Biochemist: Which surface does our nanobody cover? The target is an HPt domain-containing protein from Gammaproteobacteria, possibly just one domain of it.

The target sequence: MNMARLNMSQIDELKDLMEEAFADLVETYISDCEEKITRLRAAIEASDAPLSAEISHSLKGSSANICAEDLSDLFKAIEDQARLDNLSQMPQPFSDVQDEYQRVKGALQNLL

The starting nanobody: EVQLVESGGGLVQAGGSLRLSCVASGITLDDYLLAWYRQPPGNERDWVATIFGDLTFYADSVKGRFTVSRDNAKNTLYLQMNSLEPEDTATYYCWDLGNRIWGQGTLVTVSS

Structural biologist: A mostly helical surface, mixing hydrophobic, polar and charged side chains. Every structure here is predicted, and every effect rests on a computed assessment of the interface rather than a measurement. Nanobody numbering is sequential. Each mutant is built on, and compared with, the best design so far, the template.

Biochemist: Is Tyr32Thr, in CDR1, a gain, a loss or neutral for binding?

Structural biologist: Neutral, as predicted. Threonine replaces an aromatic ring with a small polar side chain, but neither design docks convincingly, so we keep the start.

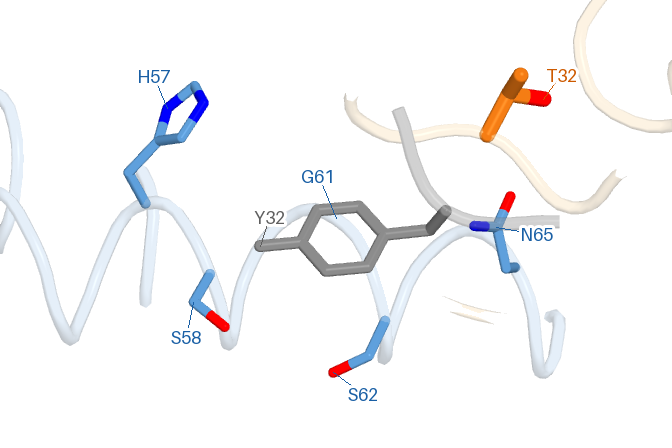
Tyr32Thr, old side chain gray and new orange, with target His57, Ser58 and Asn65 in blue. These views use one predicted model apiece and draw its polar contacts as dashes; the text counts only contacts that most of the models share.

Biochemist: With Asp31Asn next door, would the binder hold on more firmly?

Structural biologist: No, about as firmly, the prediction says. Removing the negative charge leaves the pose uncertain.

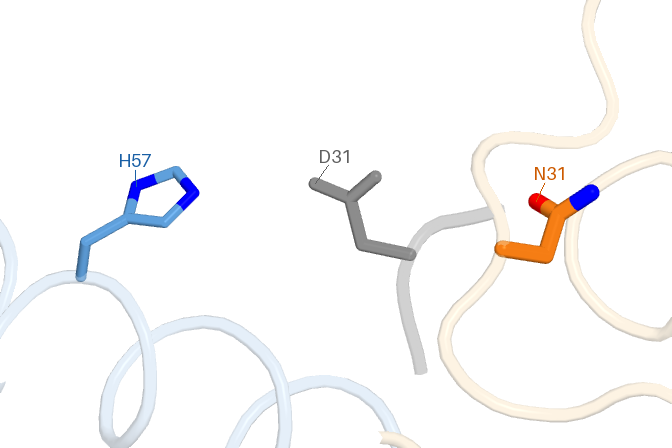
Asp31Asn with target His57.

Biochemist: How does Asp30Glu/Asp31Asn affect affinity?

Structural biologist: There is no discernible predicted effect. Lengthening one CDR1 acid while neutralizing its neighbor yields no reliable contacts to interpret.

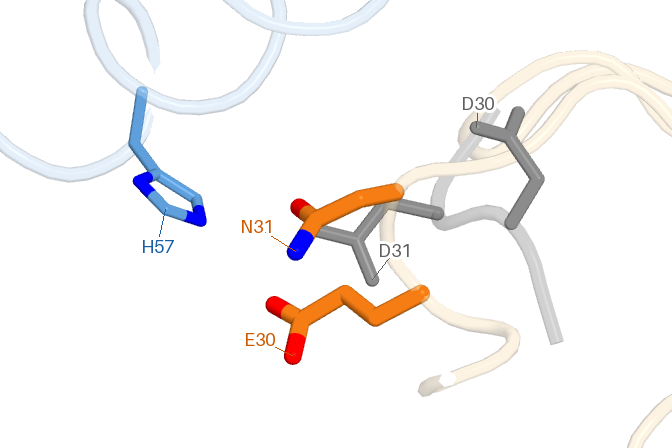
Asp30Glu/Asp31Asn with target His57, the old binder laid onto the new pose.

Biochemist: Does Leu33Asn make a better or a worse binder?

Structural biologist: Neither; it is predicted to stay comparable. This CDR1 position turns from hydrophobic to polar, with the binder's placement still unresolved.

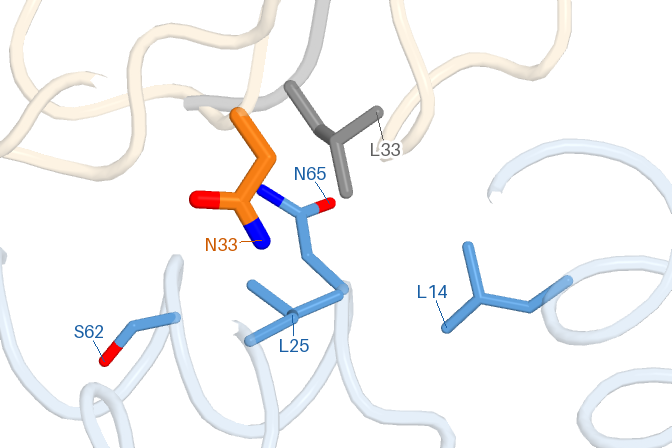
Leu33Asn with target Leu14, Leu25, Ser62 and Asn65.

Biochemist: True or false: Tyr32Phe/Phe52Trp and the template bind about equally.

Structural biologist: True, by prediction. Dropping a hydroxyl in CDR1 and enlarging a ring in CDR2 gives no trustworthy pose. The start remains the template.

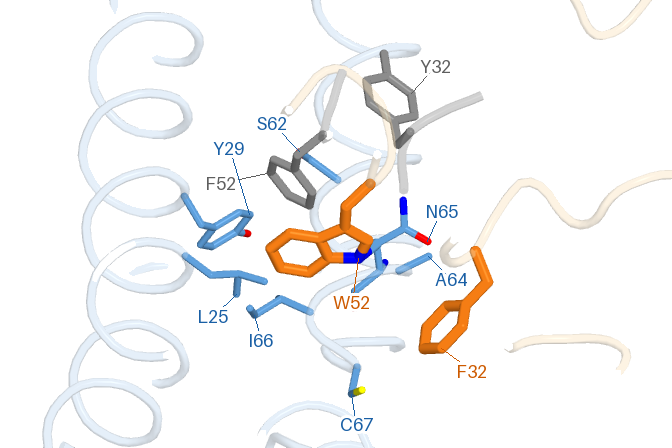
Tyr32Phe/Phe52Trp with target Leu25, Tyr29, Ser62 and Asn65.

Biochemist: Does Asp31Glu/Leu97Gln reduce affinity?

Structural biologist: No, predicted affinity increases, and a credible pose appears. Glu31 lies against target His57 and hydrogen-bonds to it, while Gln97 in CDR3 rests on target Asn65. A longer acid and an amide plausibly suit these polar partners, though neither earns the credit alone. This becomes the template.

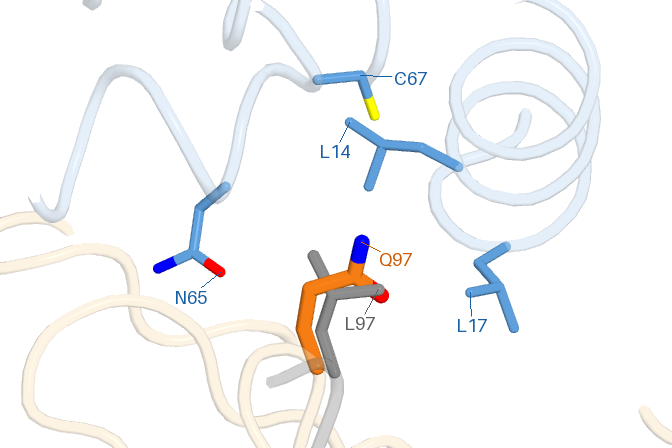
Leu97Gln with target Leu14, Leu17, Asn65 and Cys67.

Biochemist: How would you label Glu31Gln/Arg100Asn: gain, loss or neutral?

Structural biologist: A predicted loss, and the pose becomes uncertain again. In the template, Glu31 bonds to target His57, and CDR3's Arg100 meets target Gln10 and forms a salt bridge with target Glu13. Neutralizing either side chain could be responsible.

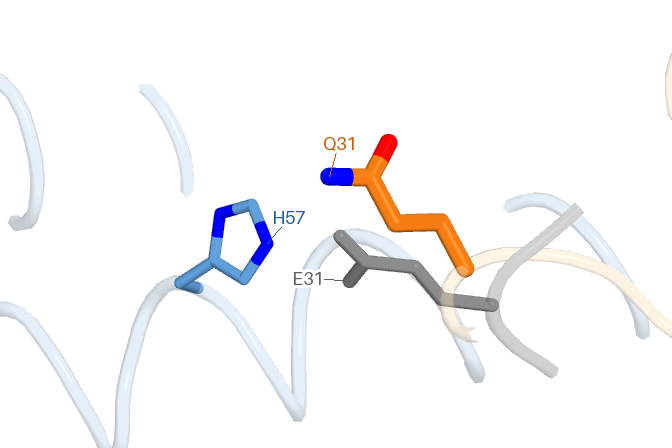
Glu31Gln with target His57, the mutant laid onto the template's pose.

Biochemist: Would Tyr32His give a firmer hold?

Structural biologist: No, a weaker one is predicted. Tyr32 packs against target Ser58 and Gly61 and hydrogen-bonds to the target backbone at His57 and Ser58. Histidine only grazes target Asn65. Binder residues 31, 33 and 52 gain contacts with that asparagine, apparently without compensating.

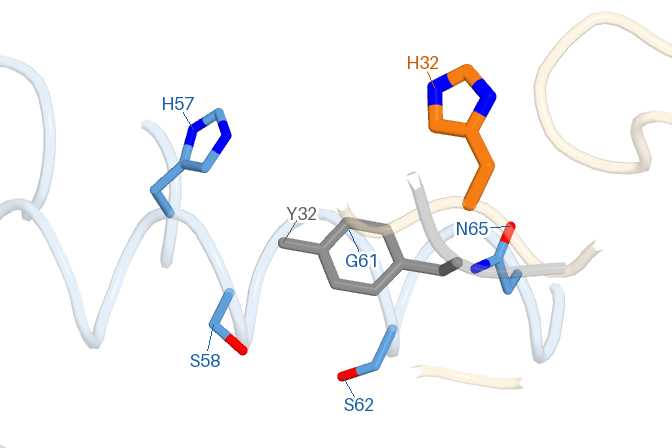
Tyr32His with target His57, Ser58, Gly61 and Asn65.

Biochemist: What does Tyr32Ser do to affinity?

Structural biologist: Computed affinity decreases. Serine also merely brushes target Asn65, and binder Asp30 and Glu31 lose their hydrogen bonds. In this template, the shorter side chains seem to surrender tyrosine's contacts for too little return.

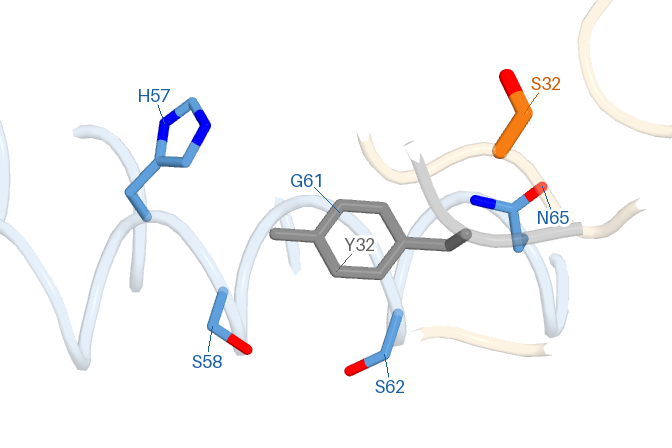
Tyr32Ser with target His57, Ser58, Gly61 and Asn65.

Biochemist: Is Asp30Trp a better binder or a worse one?

Structural biologist: Worse, as modelled. Asp30 hydrogen-bonds to target Asn65, whereas the bulky tryptophan finds no lasting partner. The pose shifts, and binder Glu31 and Tyr32 lose their bonds around target His57 and Ser58, which probably adds to the cost.

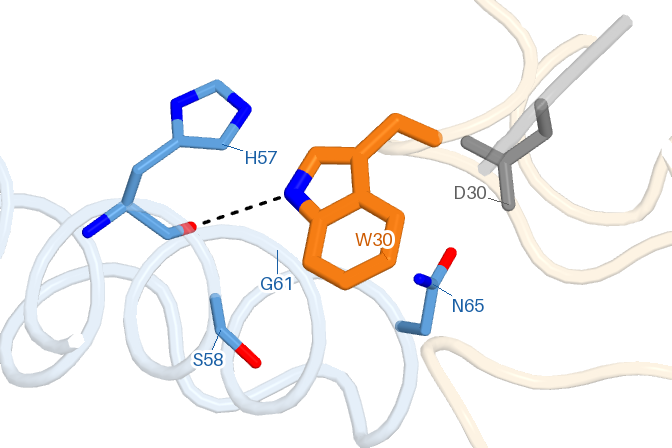
Asp30Trp with target His57, Ser58, Gly61 and Asn65.

Biochemist: Suppose I claim Leu55Glu/Arg100Gln binds about as well as the template.

Structural biologist: The prediction agrees. In CDR2, Glu55 leans on target Thr28 just as leucine does. Gln100 loses the salt bridge and scarcely reaches target Gln10 and Glu13, perhaps offset by new contacts from binder Tyr32 and Leu33. The template stays Asp31Glu/Leu97Gln.

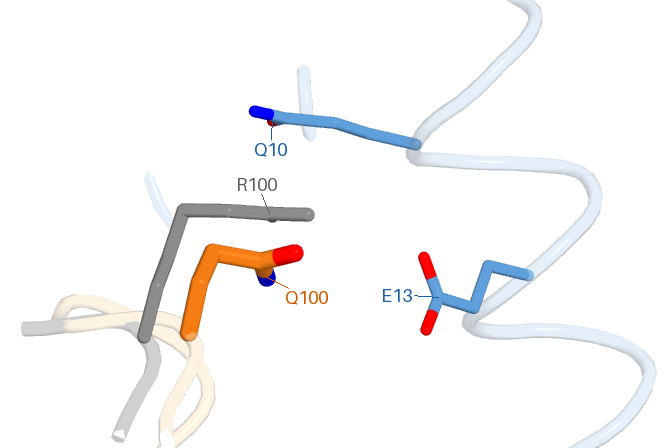
Arg100Gln with target Gln10 and Glu13.

Biochemist: Does Gly53Leu/Leu55Arg, both in CDR2, lower affinity?

Structural biologist: No, predicted affinity rises greatly. Gly53 has no stable contact, but Leu53 nestles against target Thr28, Asp32 and Ser62, and Arg55 retains the packing at Thr28. Binder Leu33 and Phe52 gain packing too, although Tyr32 loses its bonds to the target backbone. Leucine may fill unused space, but the substitutions arrive together. Both join the template.

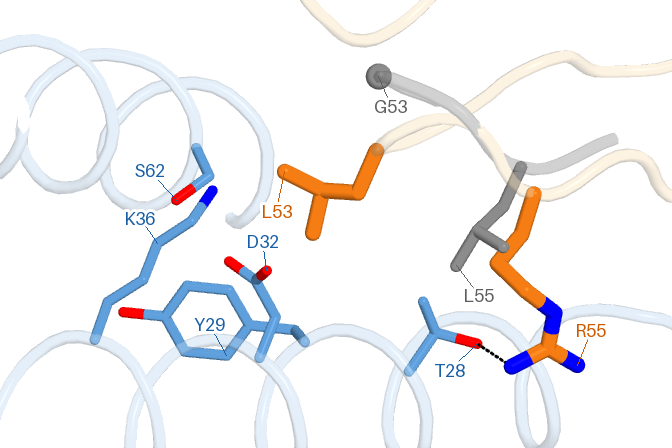
Gly53Leu/Leu55Arg with target Thr28, Asp32 and Ser62.

Biochemist: Gain, loss or neutral for Tyr32Arg?

Structural biologist: A predicted gain, so it is carried forward. Arginine gives up tyrosine's packing on target Ser58 and Gly61 and only skims target Asn65, much like histidine and serine, so its own contacts don't explain this. The benefit may be indirect: binder Glu31 trades its bond to target His57 for a salt bridge with target Lys36 and a hydrogen bond to Ser58. Tyrosine also has less to lose in this template.

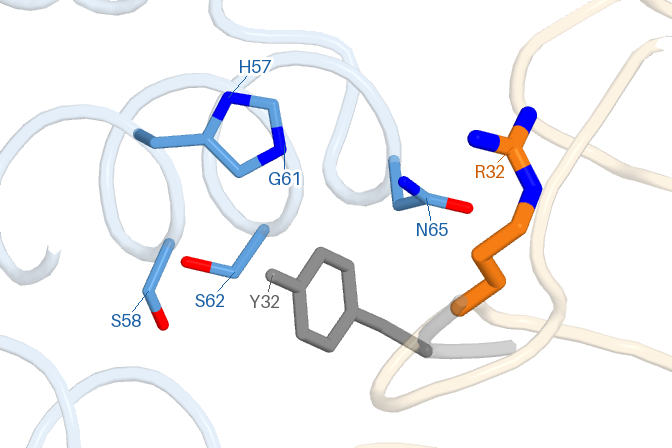
Tyr32Arg with target His57, Ser58, Gly61 and Asn65.

Biochemist: Would Leu33Asn/Arg100Trp grip more tightly?

Structural biologist: No, far less tightly, by prediction. Asn33 adds a hydrogen bond to the backbone of target Asn65 but loses leucine's hydrophobic contact with target Leu25. Trp100 keeps contact with target Gln10 and lies on target Glu13, without a positive charge to complement it. Either substitution could hurt, and neither is kept.

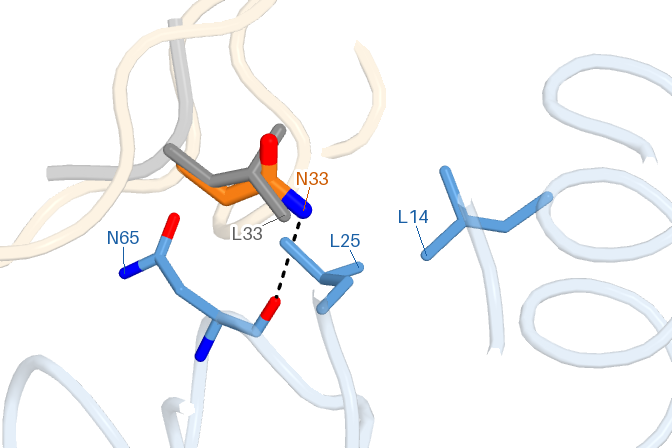
Leu33Asn with target Leu14, Leu25 and Asn65.

Biochemist: What is the effect of Phe52Leu/Arg100Tyr on affinity?

Structural biologist: Predicted affinity falls sharply. Phe52 spans target Leu25, Tyr29, Ser62 and Asn65, while the smaller leucine reaches only target Leu25 and Thr28. Tyr100 still meets target Gln10 and hydrogen-bonds to target Glu13. Lost ring packing is a plausible cause, but this mutant, like the previous one, also puts an aromatic at 100. The template stands.

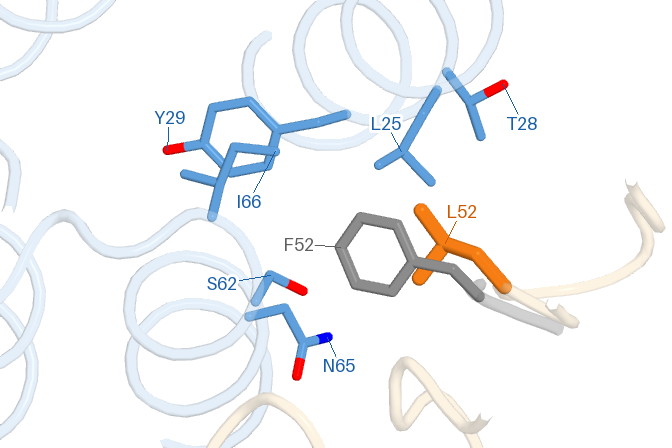
Phe52Leu with target Leu25, Thr28, Tyr29, Ser62 and Asn65.

Biochemist: Does Leu29Val make the binder better or worse?

Structural biologist: Better, in the prediction, and it is kept. Neither side chain at this CDR1 position touches the target consistently, so the contacts offer no explanation.

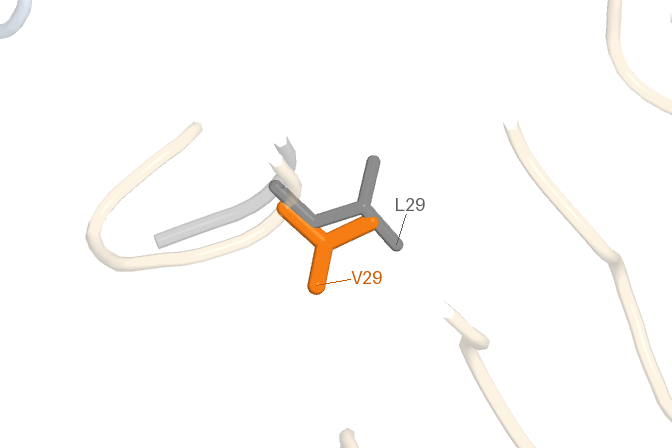
Leu29Val, with no target residue close enough to draw.

Biochemist: Which design comes out best overall?

Structural biologist: Leu29Val/Asp31Glu/Tyr32Arg/Gly53Leu/Leu55Arg/Leu97Gln, which has a confidently modelled interface and is predicted to bind far better than the start.

Its sequence: EVQLVESGGGLVQAGGSLRLSCVASGITVDERLLAWYRQPPGNERDWVATIFLDRTFYADSVKGRFTVSRDNAKNTLYLQMNSLEPEDTATYYCWDQGNRIWGQGTLVTVSS

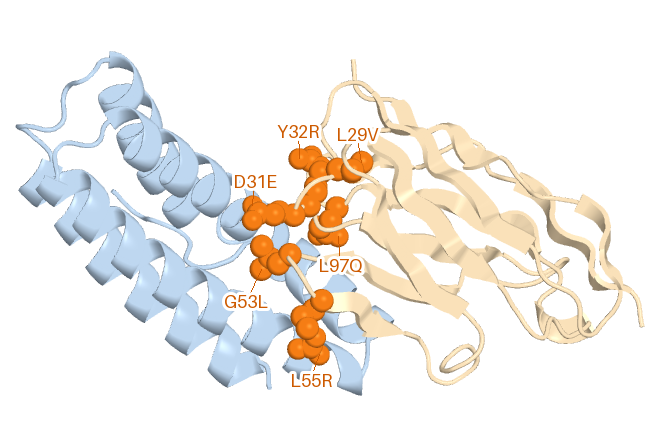
The final complex, target pale blue and binder pale orange, with substituted side chains as orange spheres.

Biochemist: So what does this target want from a binder?

Structural biologist: The predictions favor a hydrophobic center: binder Leu33 and aromatic Phe52 against target Leu25 and Asn65, with Leu53 and Arg55 over target Thr28. The binder's aromatic Tyr37, Trp47 and Phe57 extend that cover across target Leu17, Met18, Ala21 and Leu25.

Around it, they favor polar partners: Glu31 for target Lys36 and Ser58, Gln97 for target Asn65, and Arg100 for target Glu13, though glutamine at 100 is tolerated in one pair. Val29 and Arg32 seem to help indirectly.

They disfavor tryptophan at binder position 30, and histidine or serine at 32 where tyrosine bonds to the target backbone. They also warn against neutralizing 31 and 100 together, or combining an aromatic at 100 with a polar 33 or a smaller 52. Those warnings come from paired substitutions, so each position's share remains uncertain.